Nanobody variants against an Actinomycetota ABM domain-containing protein

The target is an ABM domain-containing protein from Actinomycetota: MAIAVLVDNPAGSQEVYEKVRAQLGLDAPPGGIFHAAGPSPNGGWRVMEVWESEEDARRFREERLMPAFDAAGVPRPPSPPEIWQLHNYMT

The starting binder is a nanobody, numbered sequentially along the chain: EVQLVESGGGLVQPGGSLTLSCAASGFTSSIRETAWYRQAPGKKRELVAFISNDDRTSYMDSVKGRFTISRDNAKNSVYLQMNSLRAEDTAVYYCAASLEGRWRASWGQGTLVTVSS

A model of the two together, with the target as the first chain:
Amino acid sequence: MAIAVLVDNPAGSQEVYEKVRAQLGLDAPPGGIFHAAGPSPNGGWRVMEVWESEEDARRFREERLMPAFDAAGVPRPPSPPEIWQLHNYMT
Amino acid sequence: EVQLVESGGGLVQPGGSLTLSCAASGFTSSIRETAWYRQAPGKKRELVAFISNDDRTSYMDSVKGRFTISRDNAKNSVYLQMNSLRAEDTAVYYCAASLEGRWRASWGQGTLVTVSS
């Protein structure tokens, strides 16, 4: 069952996002369907994603994303992602 | 669709230089980020250099100061200038580009760089 992920990072910005992207590289993560990122309406930076499964999203976060934050020298997001099951998605 | 073609690989002596080119064609206005990767036989592919669409760059530690990534938007091309080459730089080098609206990057076929006496 596909799932959605939402992360709001109050300390995030375009600069932080791009630093992390430079560490992650361009390899698509297994199970990733959709990724969108930009300034949050509430300040900071917001990422929205759709994944084939919560396991795939968790594996990516633990094995690639959090290490990329560390390698970029920026603080990890302070809050866990909000995650929910999707009835439908269209791209 | 975007197609990427690498060129400029070859045989070079230690301490030498090469310039790799990555020419993009197709819907090139969709390109956001471009990177060079390399893969030596029996090793995992590794990210070498990265350039964003606003020209921010980064490099793996072992190539900093020796390699430079650059972009020429008029030619739809990205370059990797490799100086002070060492035997451990021997690998197939790949160009990859992220695209607007797509999570999957487009990849080139690779160009072989051999650093040997």
């Amino acid at each position: 069952m596909a799932i959605a992920v939402l992360v709001d990072n109050p300390a995030g910005s375009q600069e932080v996002y791009e630093k992390v992207r430079a560490q992650l590289g361009l390899d698509a993560p297994p199970g990733g369907i959709f990724h969108a990122a930009g300034p949050s309406p509430n300040g900071g930076w917001r990422v929205m994603e759709v994944w084939e499964s919560e396991e795939d999203a968790r594996r990516f976060r633990e094995e690639r994303l959090m290490p990329a934050f560390d390698a970029a020298g920026v603080p990890r997001p302070p809050s866990p992602p909000e995650i929910w099951q999707l009835h439908n998605y269209m791209t | 669709e975007v197609q990427l073609v690498e060129s400029g690989g070859g045989l070079v002596q230690p301490g030498g230089s090469l310039t790799l080119s990555c020419a993009a064609s197709g819907f090139t206005s969709s390109i956001r980020e471009t990177a060079w990767y390399r893969q030596a036989p029996g090793k995992k592919r590794e990210l070498v250099a990265f350039i964003s669409n606003d020209d921010r760059t980064s490099y793996m530690d072992s190539v900093k100061g020796r390699f430079t990534i650059s972009r020429d938007n008029a030619k739809n091309s990205v370059y990797l200038q490799m100086n002070s080459l060492r035997a451990e730089d021997t690998a197939v080098y790949y160009c990859a580009a992220s695209l607007e609206g797509r999570w999957r990057a487009s990849w080139g076929q690779g160009t072989l760089v051999t650093v040997s006496s």

All structures and binding effects described here are computed, not measured.

In the T34A variant, the binder's predicted hold on the target is much stronger. This CDR1 position only grazes target Leu26, as either threonine or alanine. The difference appears elsewhere: binder Phe50 now also rests against target Gly25 and Leu26, although binder Glu33 comes near the like-charged target Glu18. The smaller side chain may help indirectly, by letting its neighbours settle against the target loop. This variant becomes the running best.

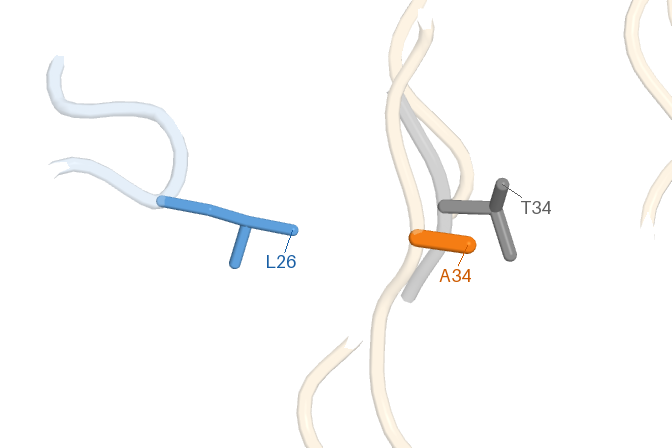
T34A beside target Leu26, with the old side chain in gray, the new one in orange and the target in blue. In every panel, a dashed line is a polar contact in that particular model; the text counts only contacts that most of the models share.

If the binder undergoes F50Y and R56E, both in CDR2, its complex with the target is expected to form far less readily. Binder Tyr50 keeps target Arg21, Ala22 and Leu26 but loses Gly25, and binder Ala35 leaves Leu26. Binder Arg56 lies against target Glu15 and Glu18, whereas Glu56 touches only Glu18. An acid probably suits this acidic helix face poorly, but the added hydroxyl at position 50 may also cost something.

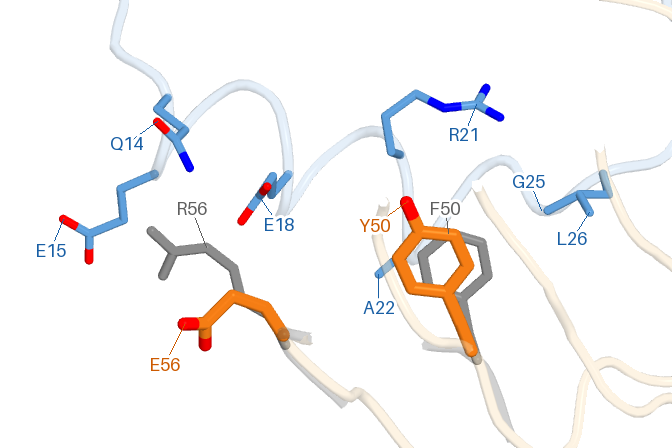
F50Y and R56E with target Glu15, Glu18, Arg21, Ala22, Gly25 and Leu26.

Swap in E33V and W103F, and the nanobody ends up a much weaker binder in the prediction. The variant cannot be placed reliably on the target, so only the old contacts offer clues. Valine cannot keep the salt bridge from binder Glu33 to target Arg21. Phenylalanine offers less surface than binder Trp103, which reaches from CDR3 to target Pro29, Gly32, Ile33, Phe34, His35, Glu49 and Trp51. Either change could be responsible.

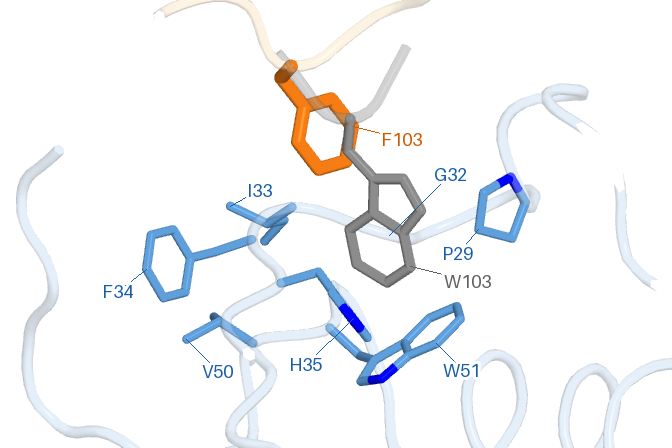
W103F among target Pro29, Gly32, Ile33, Phe34, His35 and Trp51.

W103P together with A105F is a large predicted loss for binding. No dependable bound arrangement emerges. Proline removes the broad ring of binder Trp103 and constrains the CDR3 backbone, while phenylalanine adds bulk where binder Ala105 already meets target Leu26. Lost packing and crowding are both plausible causes.

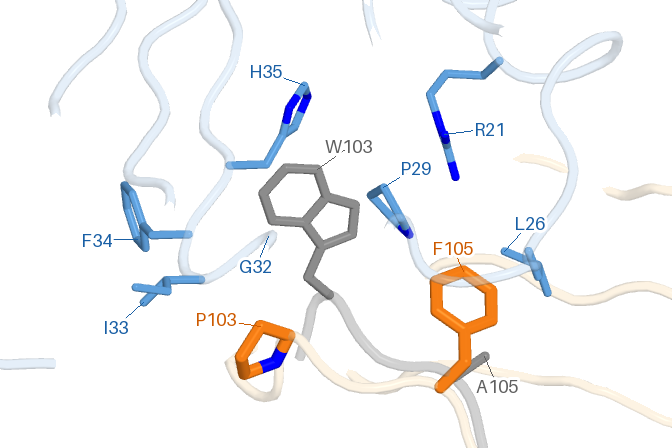
W103P and A105F laid onto the earlier design's pose, near target Leu26, Pro29 and Gly32 to His35.

In this model, S58F with A105T appears to leave the binder far worse at binding the target. Its position on the target becomes uncertain. In the running best, binder Ser58 in CDR2 just brushes target Ala22, and binder Ala105 sits against target Leu26. Both substitutions enlarge a small side chain, and either site may lack the room.

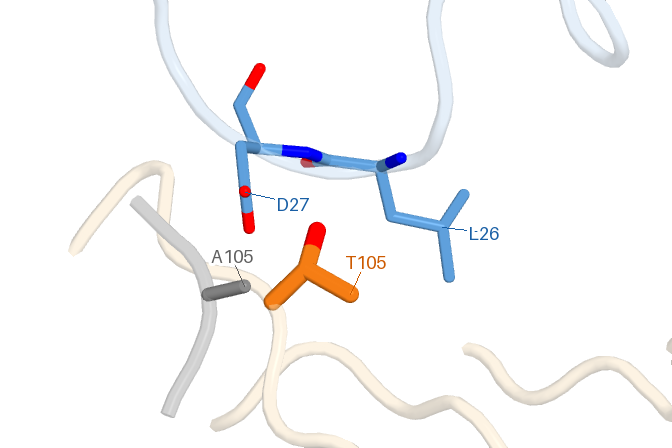
A105T beside target Leu26 and Asp27.

In the A105S variant, the binder's modelled hold on the target is weaker. Binder Ser105 keeps alanine's contact with target Leu26 and adds a hydrogen bond to that residue's backbone, so the contacts do not explain the decline. One possibility is that the bond fails to repay the cost of taking the hydroxyl out of water. The running best still carries T34A alone.

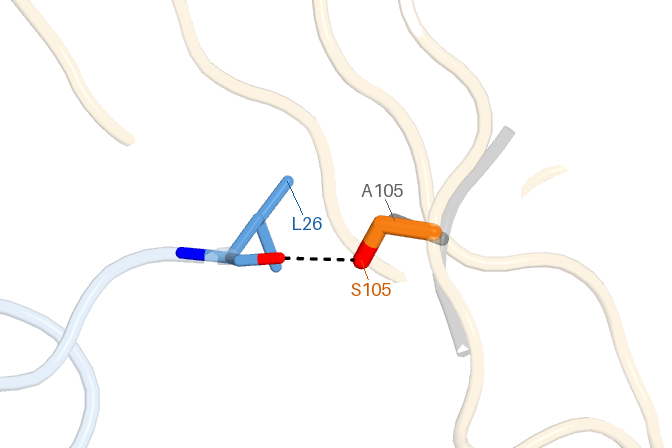
A105S beside target Leu26.

With R56S, the complex is predicted to form less readily. The long side chain of binder Arg56 spans target Glu15 and Glu18, while serine hardly reaches Glu18. Binder Arg104 also loses touch with target Ala28. Length and positive charge probably both help position 56 engage the acidic helix, which also fits the earlier variant carrying glutamate there.

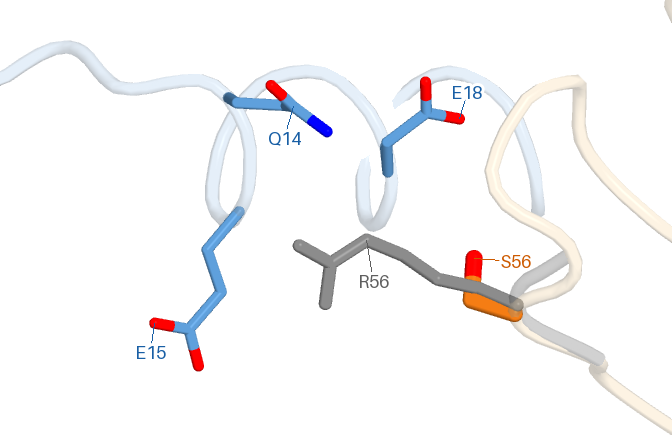
R56S with target Gln14, Glu15 and Glu18.

Swap in A34L and F50N, and the nanobody is predicted to end up a far weaker binder. The model finds no convincing placement for it. Asparagine replaces the ring of binder Phe50, which covers target Arg21, Ala22, Gly25 and Leu26, with a small polar group. Leucine puts bulk at binder position 34, where alanine fares better than threonine. Either could disturb the packing where the target's helix runs into its loop.

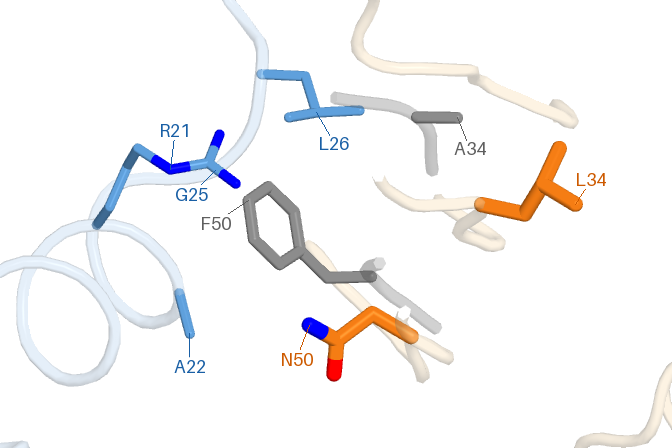
F50N and A34L with target Arg21, Ala22, Gly25 and Leu26.

A35V combined with D54R is a large computed loss for binding. Binder Val35 still meets target Leu26, but binder Phe50 comes away from target Gly25 and Leu26. In CDR2, Asp54 hydrogen-bonds to target Gln14 and sits near the like-charged target Glu18, while Arg54 scarcely touches either. Binder Ser52 gains a hydrogen bond to Glu18, and binder Glu33 moves clear of it, but these changes apparently do not compensate. A complementary charge alone does not guarantee a salt bridge.

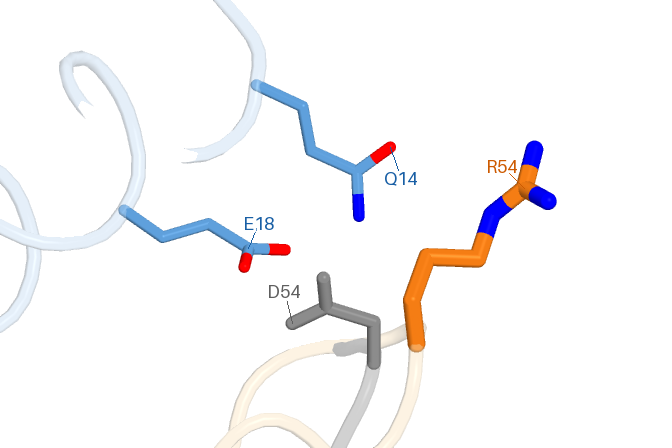
D54R with target Gln14 and Glu18.

In this model, D54S appears to leave the binder better at binding the target. Binder Ser54 keeps the hydrogen bond to target Gln14 and bonds to target Glu18 through both side chain and backbone. Glu18 also gains a hydrogen bond from binder Ser52 and a salt bridge from binder Arg56, and is no longer close to binder Glu33. Replacing a repelling acid with a small donor seems to let CDR2 gather around this glutamate. The running best now carries T34A and D54S.

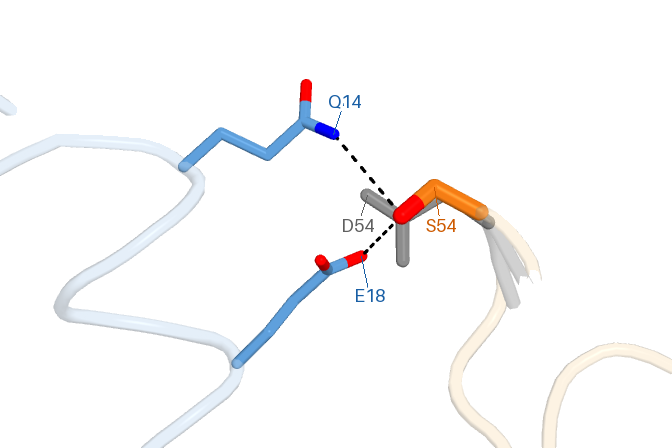
D54S with target Gln14 and Glu18.

In the variant with I31G and A105S, the binder's predicted hold on the target is stronger. Position 31 in CDR1 makes no lasting target contact before or after. Binder Ser105 trades alanine's packing on target Leu26 for a hydrogen bond to its backbone. Binder Trp103 adds contacts with target Ala28 and Phe60, plus a backbone-to-backbone hydrogen bond with target Ile33. Meanwhile, binder Ser54 loses its backbone bond to target Glu18, and binder Arg104 leaves Ala28. Since A105S alone was unfavorable before D54S, either serine's effect depends on its surroundings or the glycine outweighs it. Both substitutions join the running best.

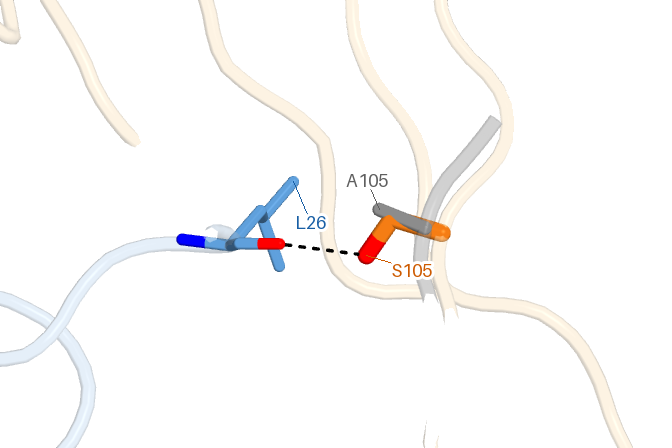
A105S next to target Leu26.

If the binder undergoes E33Y, its complex with the target is expected to form much less readily. Binder Glu33 pairs with the charge of target Arg21 and touches target Leu26. Tyrosine instead lies against target Tyr17 and Arg21, with no salt bridge. Binder Phe50 loses target Gly25 and Leu26, and binder Ala96 also loses Leu26, though binder Tyr37 picks up target Asp27. The ring probably both removes a useful charge pair and unsettles the packing around Leu26.

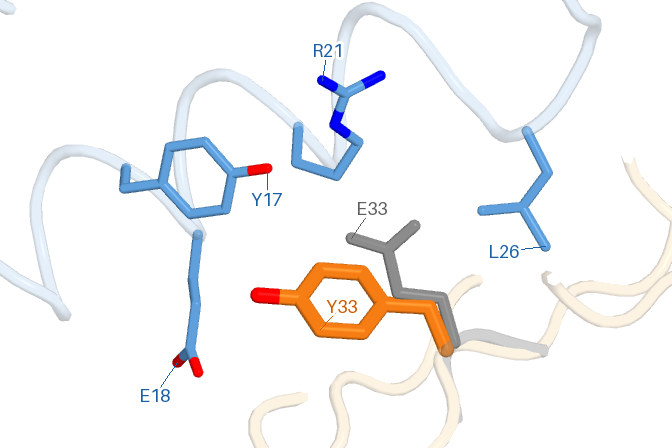
E33Y with target Tyr17, Glu18, Arg21 and Leu26.

Swap in A35I and S105F, and the modelled nanobody ends up a much weaker binder. It has no trustworthy bound position. Binder Ala35 and Ser105 both meet target Leu26, one by packing and the other through a hydrogen bond. Larger hydrophobic side chains may overfill that space, and phenylalanine cannot supply serine's bond.

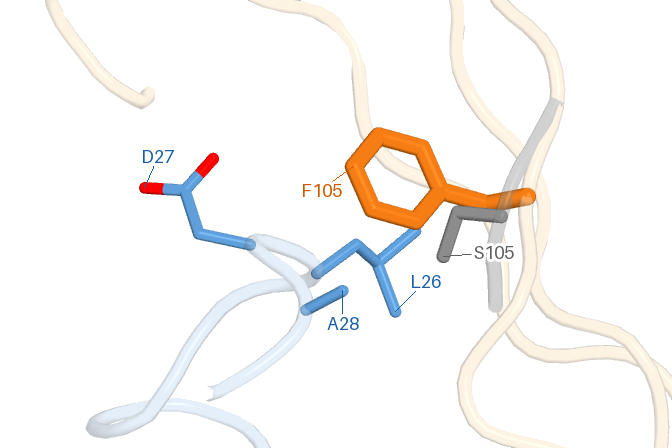
S105F with target Leu26, Asp27 and Ala28.

N53P with S105A is a predicted loss for binding. Binder position 53 only skims target Glu18 in either form, but neighbouring Ser54 loses its hydrogen bond to target Gln14, perhaps because proline reshapes CDR2. Binder Ala105 packs against target Leu26 in place of bonding to its backbone. Binder Ala96 leaves Leu26, and binder Trp103 loses its backbone bond to target Ile33. The pairing leaves open how much serine itself contributes at position 105.

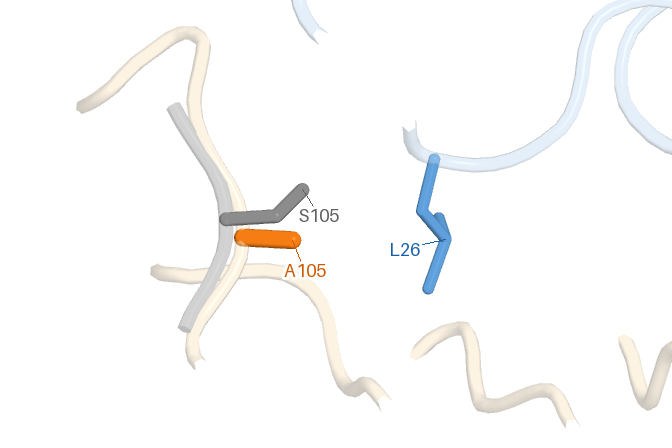
S105A beside target Leu26.

In this model, S98V and G101W, both in CDR3, appear to leave the binder worse at binding the target. Neither larger side chain finds a firm contact. Binder Val98 grazes target Leu26 as serine does, and binder Trp101 grazes only target Thr91, where glycine also brushes target Phe34. Binder Phe50 loses target Gly25 and Leu26, and binder Trp103 loses target Ala28, suggesting that the added bulk shifts existing contacts.

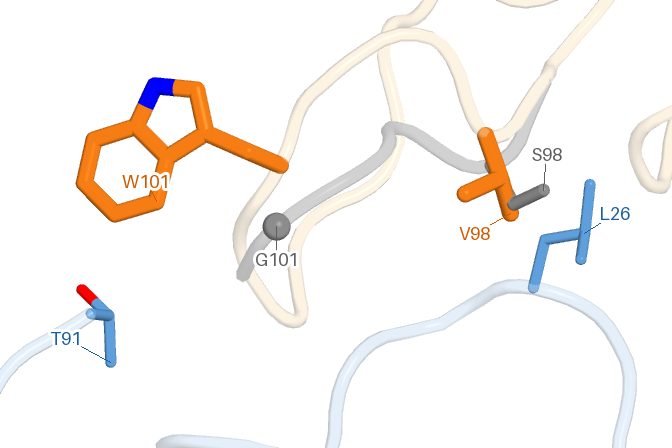
G101W and S98V with target Leu26 and Thr91.

In the variant with S54N and S105G, the binder's computed hold on the target is far weaker. Binder Asn54 makes neither of serine's hydrogen bonds to target Gln14 and Glu18, and binder Gly105 has no stable target contact. Binder Ser52 also loses its bond to Glu18, binder Ala35 leaves target Leu26, and binder Trp103 exchanges its contact with target Ala28 for a bond to the backbone of target Phe34. Both the helix and loop contacts seem to loosen, and neither substitution can be singled out.

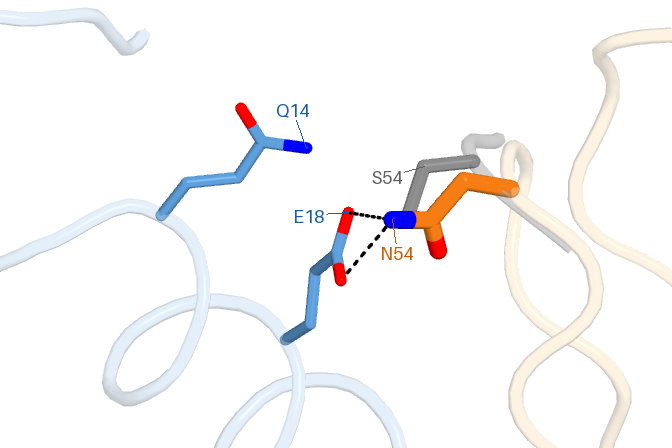
S54N with target Gln14 and Glu18.

With S52K, the complex is predicted to form far less readily. Binder Lys52 still touches target Glu18, but it loses serine's hydrogen bond and forms no salt bridge. Binder Ser54 loses its bond to target Gln14, and binder Trp103 leaves target Ala28. Lysine is probably too long to place its charge usefully where a short hydroxyl already reaches.

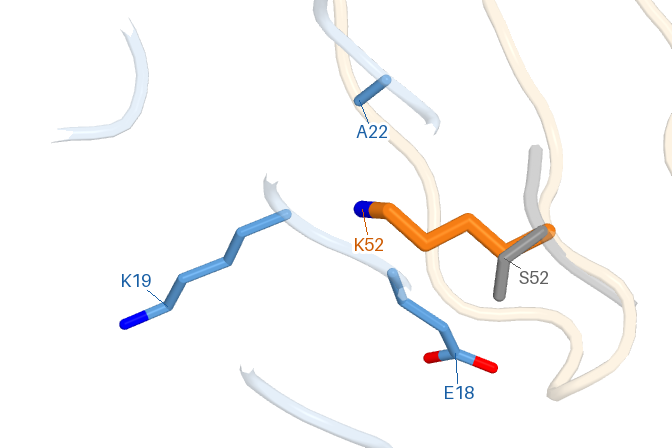
S52K with target Glu18, Lys19 and Ala22.

The best design overall carries I31G, T34A, D54S and A105S, and is predicted to bind far better than the start, with a confidently modelled interface. Its sequence is: EVQLVESGGGLVQPGGSLTLSCAASGFTSSGREAAWYRQAPGKKRELVAFISNSDRTSYMDSVKGRFTISRDNAKNSVYLQMNSLRAEDTAVYYCAASLEGRWRSSWGQGTLVTVSS

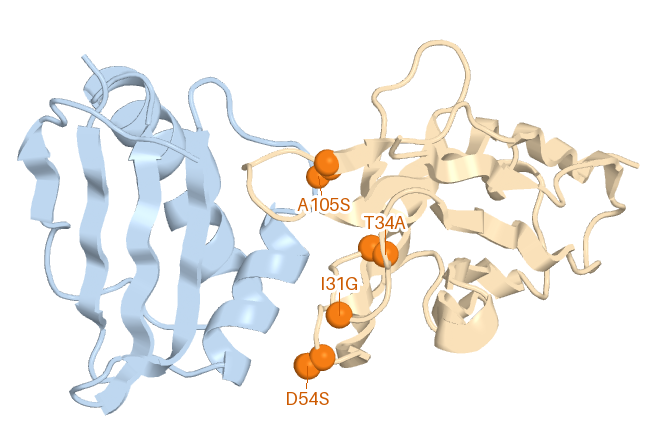
The whole final complex, with the target pale blue, the binder pale orange and the side chains that differ from the start as orange spheres.

The predictions favor a binder that keeps two aromatic residues: Trp103, set among target Ala28, Pro29, Gly32 to His35, Glu49, Trp51 and Phe60, and Phe50, lying across target Arg21, Ala22, Gly25 and Leu26. Their replacements all fare poorly, though always alongside another substitution. Around target Leu26, small binder residues are favored: alanine at 34 and, on less direct evidence, alanine at 35 and serine or alanine at 105, depending on context. Binder Tyr37 bonds to the Leu26 backbone, and binder Arg45 and Trp107 engage target Asp27, but these framework positions are untested.

Along the target helix, the predictions favor binder Glu33 for its salt bridge to target Arg21, and short hydroxyl donors at binder positions 52 and 54, with arginine at 56, around target Glu18. They argue against acids facing that glutamate, long basic side chains where the serines already reach it, and added bulk around target Leu26.